The target is a bacterial J domain-containing protein.

Target sequence: MNHINRCYEILGLQPGVTLEQVKQAYRDLTMVWHPDRFSHNPRLQEKAQEELKKINEAYEVLKSSTFSASANTHSSSSASSTDERSDSQKTRQSNSY

Starting binder, a 63-residue minibinder: NNSKEEELKELLEMFIIIAKIIKEEGLSENARRVLRKLRKKILKLAKEVGKYREAIKIINEAL

The two are predicted to dock like this:
């Protein structure tokens, strides 16, 4: 599933690493992008917040995926492409300002 | 009309801050990947505005 692989990539990991490695990467990246480190430059702080949002979402996906039946290999592609994007007004188009 | 130059300065500042955090906290290799992606973006932009050598010097000093 390409979405899961992207979540690993956002955390700087290869697919298949342990949940403990996922948690460690998450902690490291939240420290890197912590808004307080960029408080002197509002534009940098905003960019840091955008990165944190991506990191938080990726972590939730991976946590959720390891909690469900991760041995399921049927996901080899069957994109349920009928899934309407419950597209959020909450922004994913996170471009620079 | 130097919005790219201002962006370059911001990216360099971000690089310096993150490099310092990684060294001070002893963060793992996945955090260093952030620096590698940032370096790539910085150098591309620096070339566009004619400041490639200066950007490399700042990056190397931060590492």

Every structure and every binding outcome described here was computed by a model; none was measured.

## Round 1: E13Y and N30A

Two substitutions, E13Y in helix 1 and N30A at the start of helix 2, were made to the starting design, the current lead. Predicted affinity was flagged as down, and the lead stayed as it was. Binder E13 had hydrogen-bonded to target N41 and rested against target L44; Y13 kept only L44. The side chain of binder N30 had hydrogen-bonded to the backbone of target L11 and A25, while A30 sat against target A25 and L29. The lost hydrogen bond to N41 may have contributed, but the two changes were not separated.

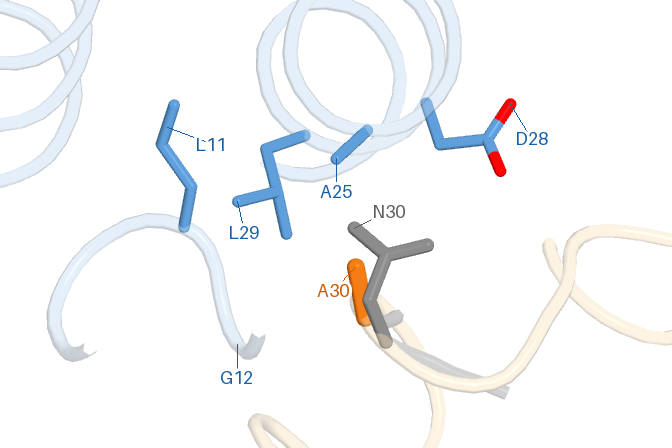
Close-up of N30A beside target L11, G12, A25, D28 and L29, with the old side chain in gray, the new one in orange and the target's residues in blue. Only one of the repeated predictions is pictured each time, with dashes for its possible hydrogen bonds; the description keeps to bonds found in a majority of the models.

## Round 2: I21L and N30A

N30A returned, this time with I21L in helix 1. Against the current lead, the variant tied on predicted affinity, so it was not carried forward. Binder I21 had touched target R37; L21 reached target M31 and V32 as well. At position 30, alanine again gave up the hydrogen bonds to the L11 and A25 backbone for contact with target A25 and L29. Perhaps the added nonpolar contact offset the lost polar ones.

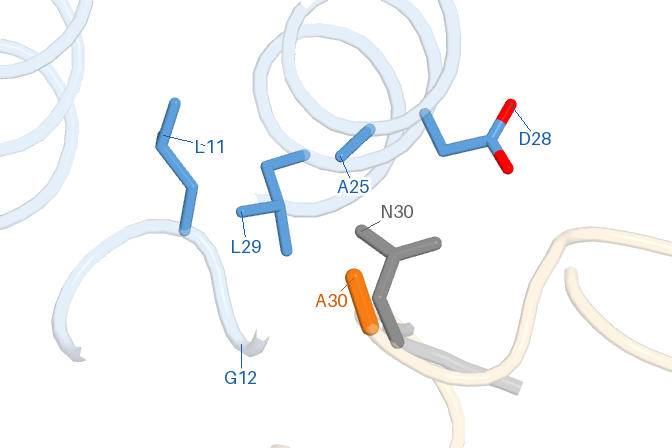
Close-up of N30A beside target L11, G12, A25, D28 and L29.

## Round 3: E10R, I18G and L27Q

This round combined E10R and I18G in helix 1 with L27Q in the loop between the helices. The variant was set against the current lead, and its binding was predicted to be far inferior; the lead was kept. Binder E10 had formed a salt bridge with target R43, I18 had sat against target V32, W33 and F38, and L27 had covered target D28 and M31. The variant's model was too uncertain to say what replaced those contacts. One likely factor is that arginine at position 10 would set a positive charge facing R43, though any of the three could be to blame.

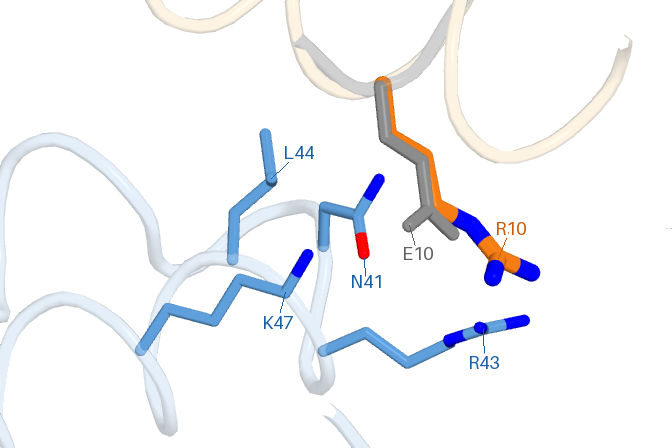
Close-up of E10R, with the variant laid onto the earlier design's pose, beside target N41, R43, L44 and K47.

## Round 4: E6R, E25R and K37R

Three arginines went in: E6R and E25R in helix 1, K37R in helix 2. For this variant, predicted affinity improved, and it became the current lead. Binder R6 lay against target R43 despite the matching charge, where E6 had made only slight contact. R25 stayed against target M31, as E25 had. K37 had held no steady contact, whereas R37 formed a salt bridge with target E9. That new charge pair may have helped, but the round does not isolate it.

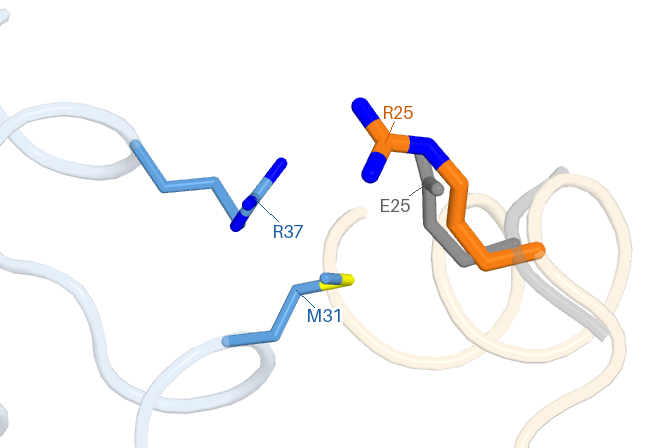
Close-up of E25R beside target M31 and R37.

## Round 5: N30A and K41E

Here N30A was paired with K41E, farther along helix 2. Against the target, the variant was predicted to perform better than the current lead, and it took over that place. As before, A30 exchanged N30's hydrogen bonds for contact with target A25 and L29. E41 came only lightly near target K47, where K41 had made no steady contact. Elsewhere, the side chain of binder R33 gained a hydrogen bond to the backbone of target G12, and binder R37 gained a salt bridge with target E51. Small, nonpolar alanine may suit the A25 and L29 surface, but K41E could equally have mattered.

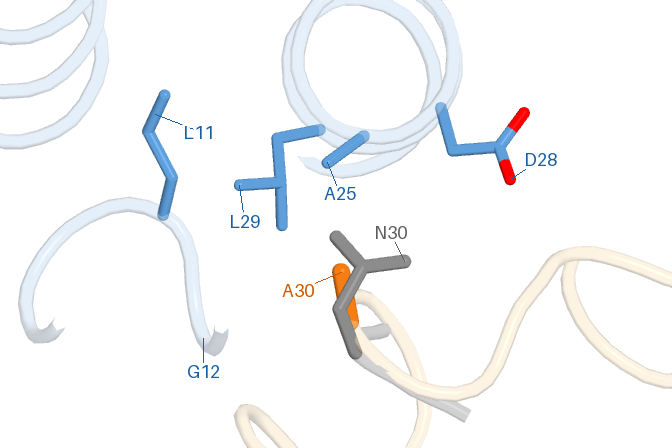
Close-up of N30A beside target L11, G12, A25, D28 and L29.

## Round 6: E10Q, R33M and E41A

E10Q in helix 1 was combined with R33M and E41A in helix 2. The effect on predicted binding was negative, and the lead did not change. Binder E10 had paired with target R43 and hydrogen-bonded to target N41; Q10 kept only its contact with R43 and L44. M33 still touched target G12 but lost the hydrogen bond to its backbone, and A41 lost the light contact with target K47. The salt bridge between R37 and target E51 went too. Glutamine is close to glutamate in size but uncharged, so the missing charge opposite R43 is a plausible part of the loss.

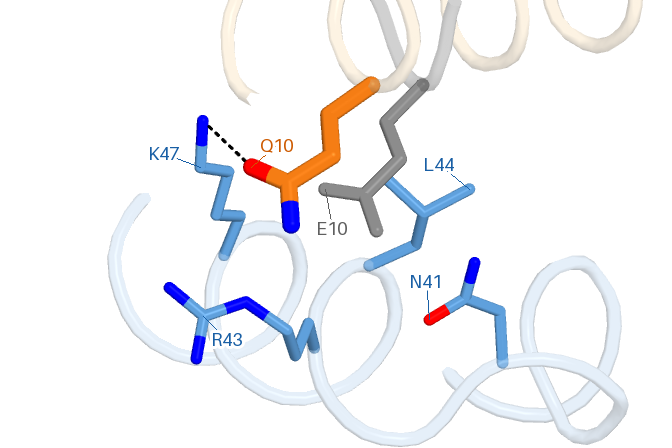
Close-up of E10Q beside target N41, R43, L44 and K47.

## Round 7: E10Y and I21M

Both substitutions, E10Y and I21M, fell in helix 1. Predicted affinity was flagged as sharply down, and the lead was retained. Y10 hydrogen-bonded to target R43 and touched L44 and K47, but the salt bridge to R43 and the hydrogen bond to N41 were gone. M21 kept target M31 and R37 and added V32. Binder I18 lost target F38, and L27 lost target D28. A neutral ring cannot replace the negative charge facing R43, which may explain some of the drop.

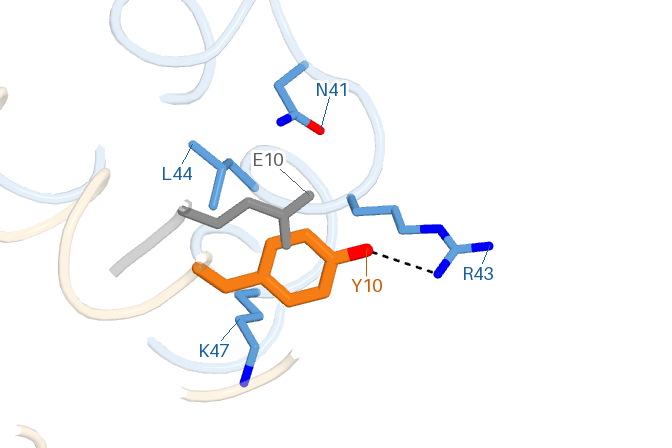
Close-up of E10Y beside target N41, R43, L44 and K47.

## Round 8: E10F and M14W

Helix 1 took two aromatic residues, E10F and M14W. Against the current lead, the variant lost heavily on predicted affinity and was set aside. F10 still covered target R43 and L44, without the salt bridge or the hydrogen bond to N41. W14 touched the same target residues as M14: W33, F38, L44 and K47. Binder E13 also lost its contact with target H40. The missing charge at position 10 may be involved; the contacts do not show whether the bulkier W14 did harm.

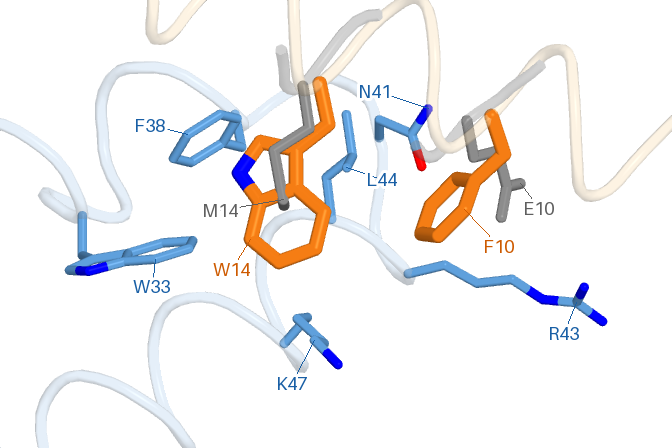
Close-up of M14W and E10F beside target W33, F38, N41, R43, L44 and K47.

## Round 9: E13Q, I17V and A31S

E13Q and I17V in helix 1 were joined by A31S in helix 2. Set against the current lead, the variant's binding was predicted to be far inferior, so the lead stood. Binder E13 had hydrogen-bonded to target H40 and also touched L44; Q13 kept only L44. V17 held the same neighbors as I17, target R37 and F38, and S31 made only slight contacts, much like A31. R33's hydrogen bond to the G12 backbone was lost as well. Losing the polar contact at H40 may have mattered, but no single substitution can be blamed.

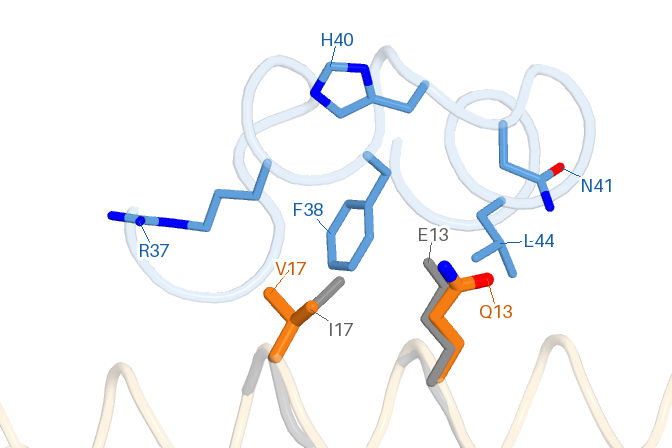
Close-up of E13Q and I17V beside target R37, F38, H40, N41 and L44.

## Round 10: L11Y, L27P and E41Y

This round placed L11Y in helix 1, L27P in the loop and E41Y in helix 2. For the variant, predicted affinity declined, and the lead stayed in place. Y11 touched target K47 just as L11 had. P27 lost L27's contacts with target D28 and M31, and Y41 no longer came near K47. The neighboring S28 lost its backbone hydrogen bond to target D28. Loss of the nonpolar contact at M31 is one plausible reason among several.

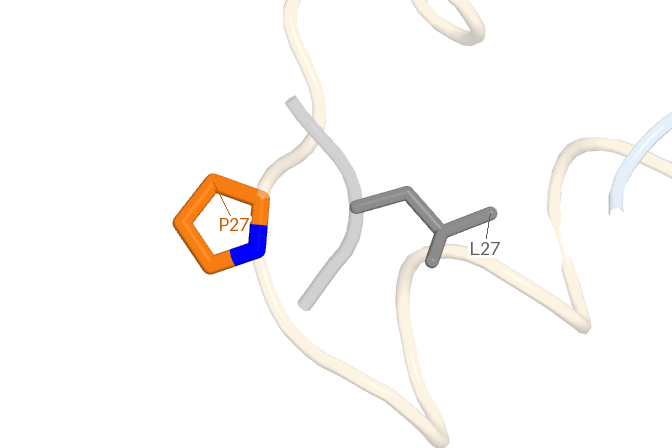
Close-up of L27P, with the old binder laid onto the new pose and no target residue close enough to be drawn.

## Round 11: I21L and R33H

I21L came back in helix 1, now alongside R33H in helix 2. Against the target, the variant was predicted to perform better than the current lead and replaced it. L21 kept I21's contacts with target M31 and R37 and added V32. H33 still lay against target G12 but lost the hydrogen bond to its backbone. Binder E41 gained a salt bridge with target K47, while E13 lost contact with target L44. Leucine's wider nonpolar contact may have contributed, though R33H changed at the same time.

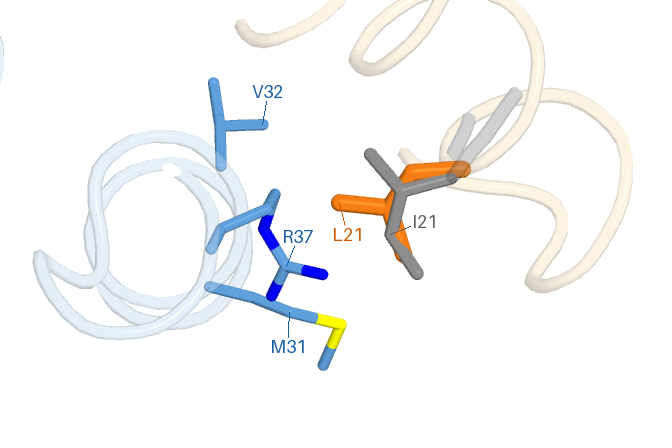
Close-up of I21L beside target M31, V32 and R37.

## Round 12: E10I, L21F and A30T

E10I and L21F changed helix 1, and A30T changed the start of helix 2. The effect on predicted binding was strongly negative, and the lead was unchanged. I10 touched target R43, L44 and K47 but could form neither the salt bridge to R43 nor the hydrogen bond to N41. F21 and T30 kept the same target neighbors as L21 and A30. The salt bridge between E41 and target K47 also disappeared. An uncharged side chain facing R43 is the clearest suspect, but not an isolated one.

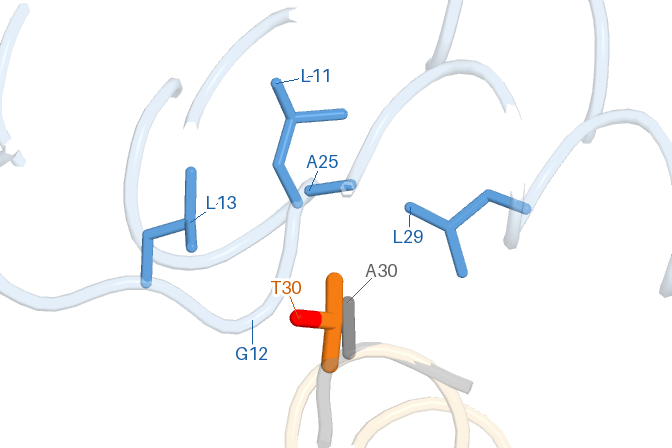
Close-up of A30T beside target L11, G12, L13, A25 and L29.

## Round 13: E7Y, S28G and V34A

The substitutions were E7Y in helix 1, S28G in the loop and V34A in helix 2. Predicted affinity was flagged as up, and the variant became the current lead. Y7 lay against target R43, where E7 had made no steady contact. G28 kept the backbone hydrogen bond to target D28 but not the one from the serine side chain. A34 still touched target W33, as V34 had. R37 lost its salt bridge with target E51. With gains and losses this mixed, the contacts do not clearly explain the improvement.

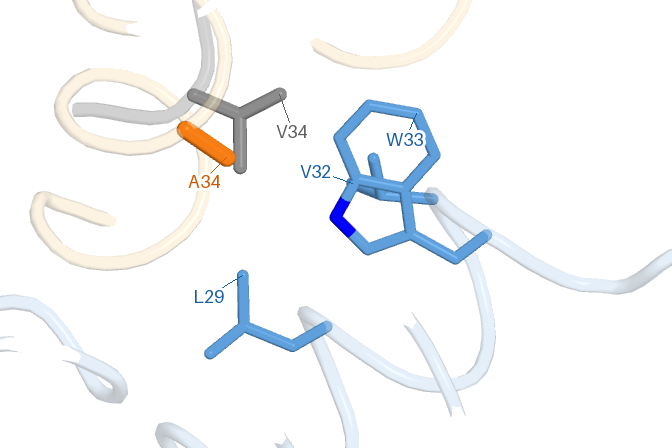
Close-up of V34A beside target L29, V32 and W33.

## Round 14: Y7H and R25E

Y7H and R25E both altered helix 1. Against the current lead, the variant tied on predicted affinity, so the lead was kept. H7 lost Y7's contact with target R43, while E25 rested against target M31 just as R25 had. The unchanged contact at M31 suggests that this spot tolerates either charge.

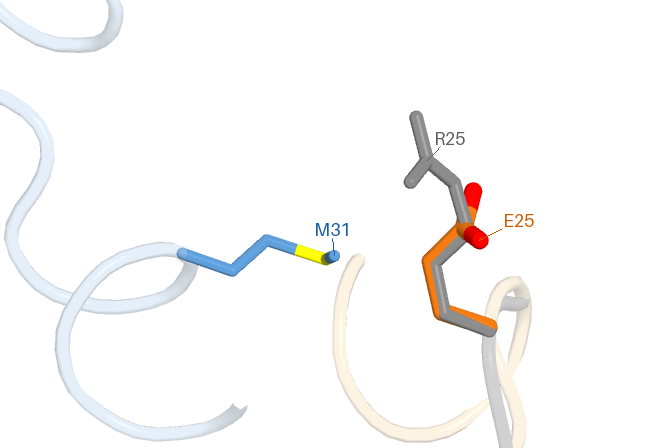
Close-up of R25E beside target M31.

## Round 15: M14F and R37L

M14F in helix 1 was paired with R37L in helix 2. Set against the current lead, the variant's binding was predicted to be far inferior, and it was dropped. F14 kept all of M14's target neighbors, W33, F38, L44 and K47, and added A48. L37 made no steady contact, whereas R37 had sat near the like-charged target K54. The contacts do not explain so large a drop.

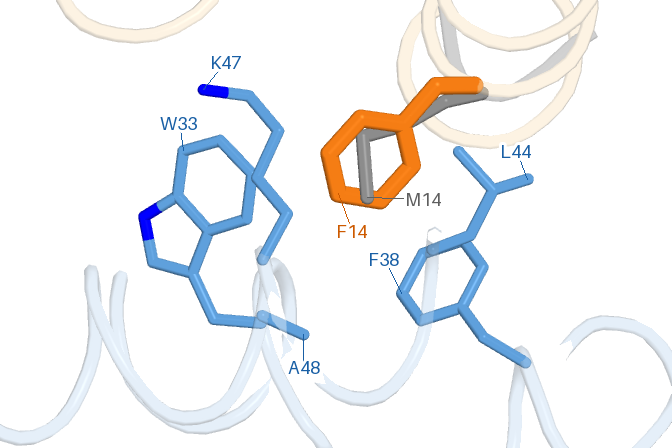
Close-up of M14F beside target W33, F38, L44, K47 and A48.

## Round 16: I17V and R37N

I17V in helix 1 was tested with R37N in helix 2. For this variant, predicted affinity held steady, and the lead remained. V17 kept I17's contacts with target R37 and F38. N37 made no steady contact and left the like charge of target K54 behind. Valine is also nonpolar, only slightly smaller than isoleucine, which may be why the exchange was tolerated.

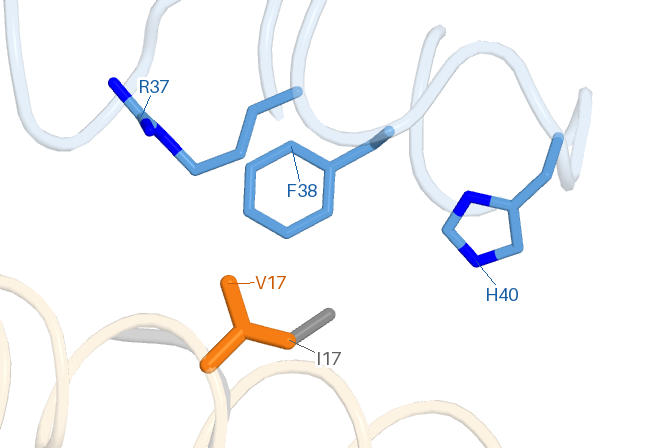
Close-up of I17V beside target R37, F38 and H40.

## Round 17: R6Q and A34V

R6Q in helix 1 was combined with A34V in helix 2. Against the target, the variant was predicted to perform on par with the current lead, which was kept. Q6 made only slight contact with target R43, in place of R6's like charge nearby. V34 lay against target W33, as A34 did. Both alanine and valine offer W33 a small nonpolar surface, which may be why neither gained an edge.

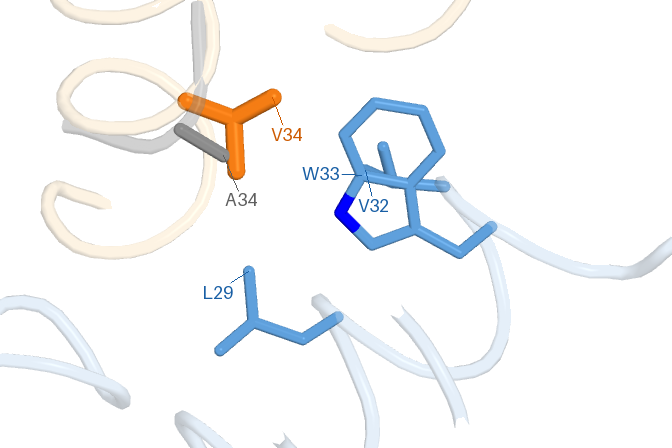
Close-up of A34V beside target L29, V32 and W33.

## The final design

The best design overall was the lead set in round 13, predicted to bind far better than the starting design.

Final design: NNSKERYLKELLEMFIIIAKLIKERGLGEAARHALRRLRKEILKLAKEVGKYREAIKIINEAL

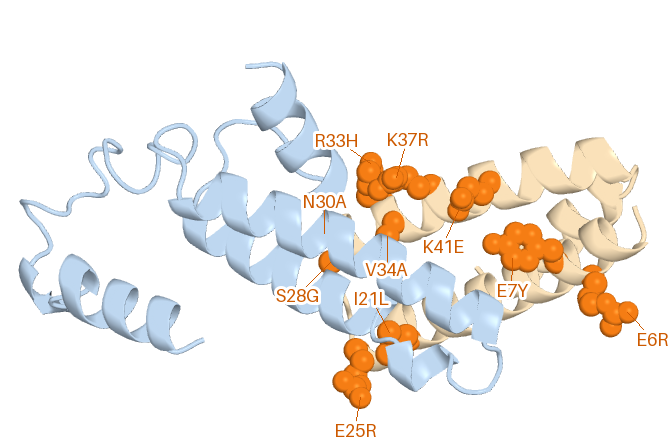
The whole final complex, with the target in pale blue, the binder in pale orange and the side chains that differ from the start as orange spheres.

## What this target wants from a binder

The predictions favor a negatively charged residue at binder position 10, facing target R43 and N41. Arginine, glutamine, tyrosine, phenylalanine and isoleucine there all came with losses, though always alongside other changes. Glutamate is also the safer choice at position 13, near H40 and N41, since tyrosine and glutamine both accompanied losses.

The nonpolar core of helix 1 meets target V32, W33 and F38. Methionine is favored at position 14, as both aromatic replacements came with large drops, and isoleucine is best kept at 18. Position 17 appears to accept isoleucine or valine. Leucine suits position 21, near M31, V32 and R37.

In the loop, leucine at 27 is worth keeping over M31, and glycine at 28 still allows the backbone hydrogen bond to D28. In helix 2, small nonpolar residues fit positions 30 and 34, beside A25, L29 and W33. Glutamate at 41, near K47, was in both of the leads that followed its arrival, and replacing it with alanine or tyrosine coincided with losses.

Positions 6, 7, 25 and 37 look more forgiving, although leucine at 37 was part of a large loss. What the predictions most advise against is giving up the negative charge opposite R43 or disturbing M14, even when the replacement seems to keep the same contacts.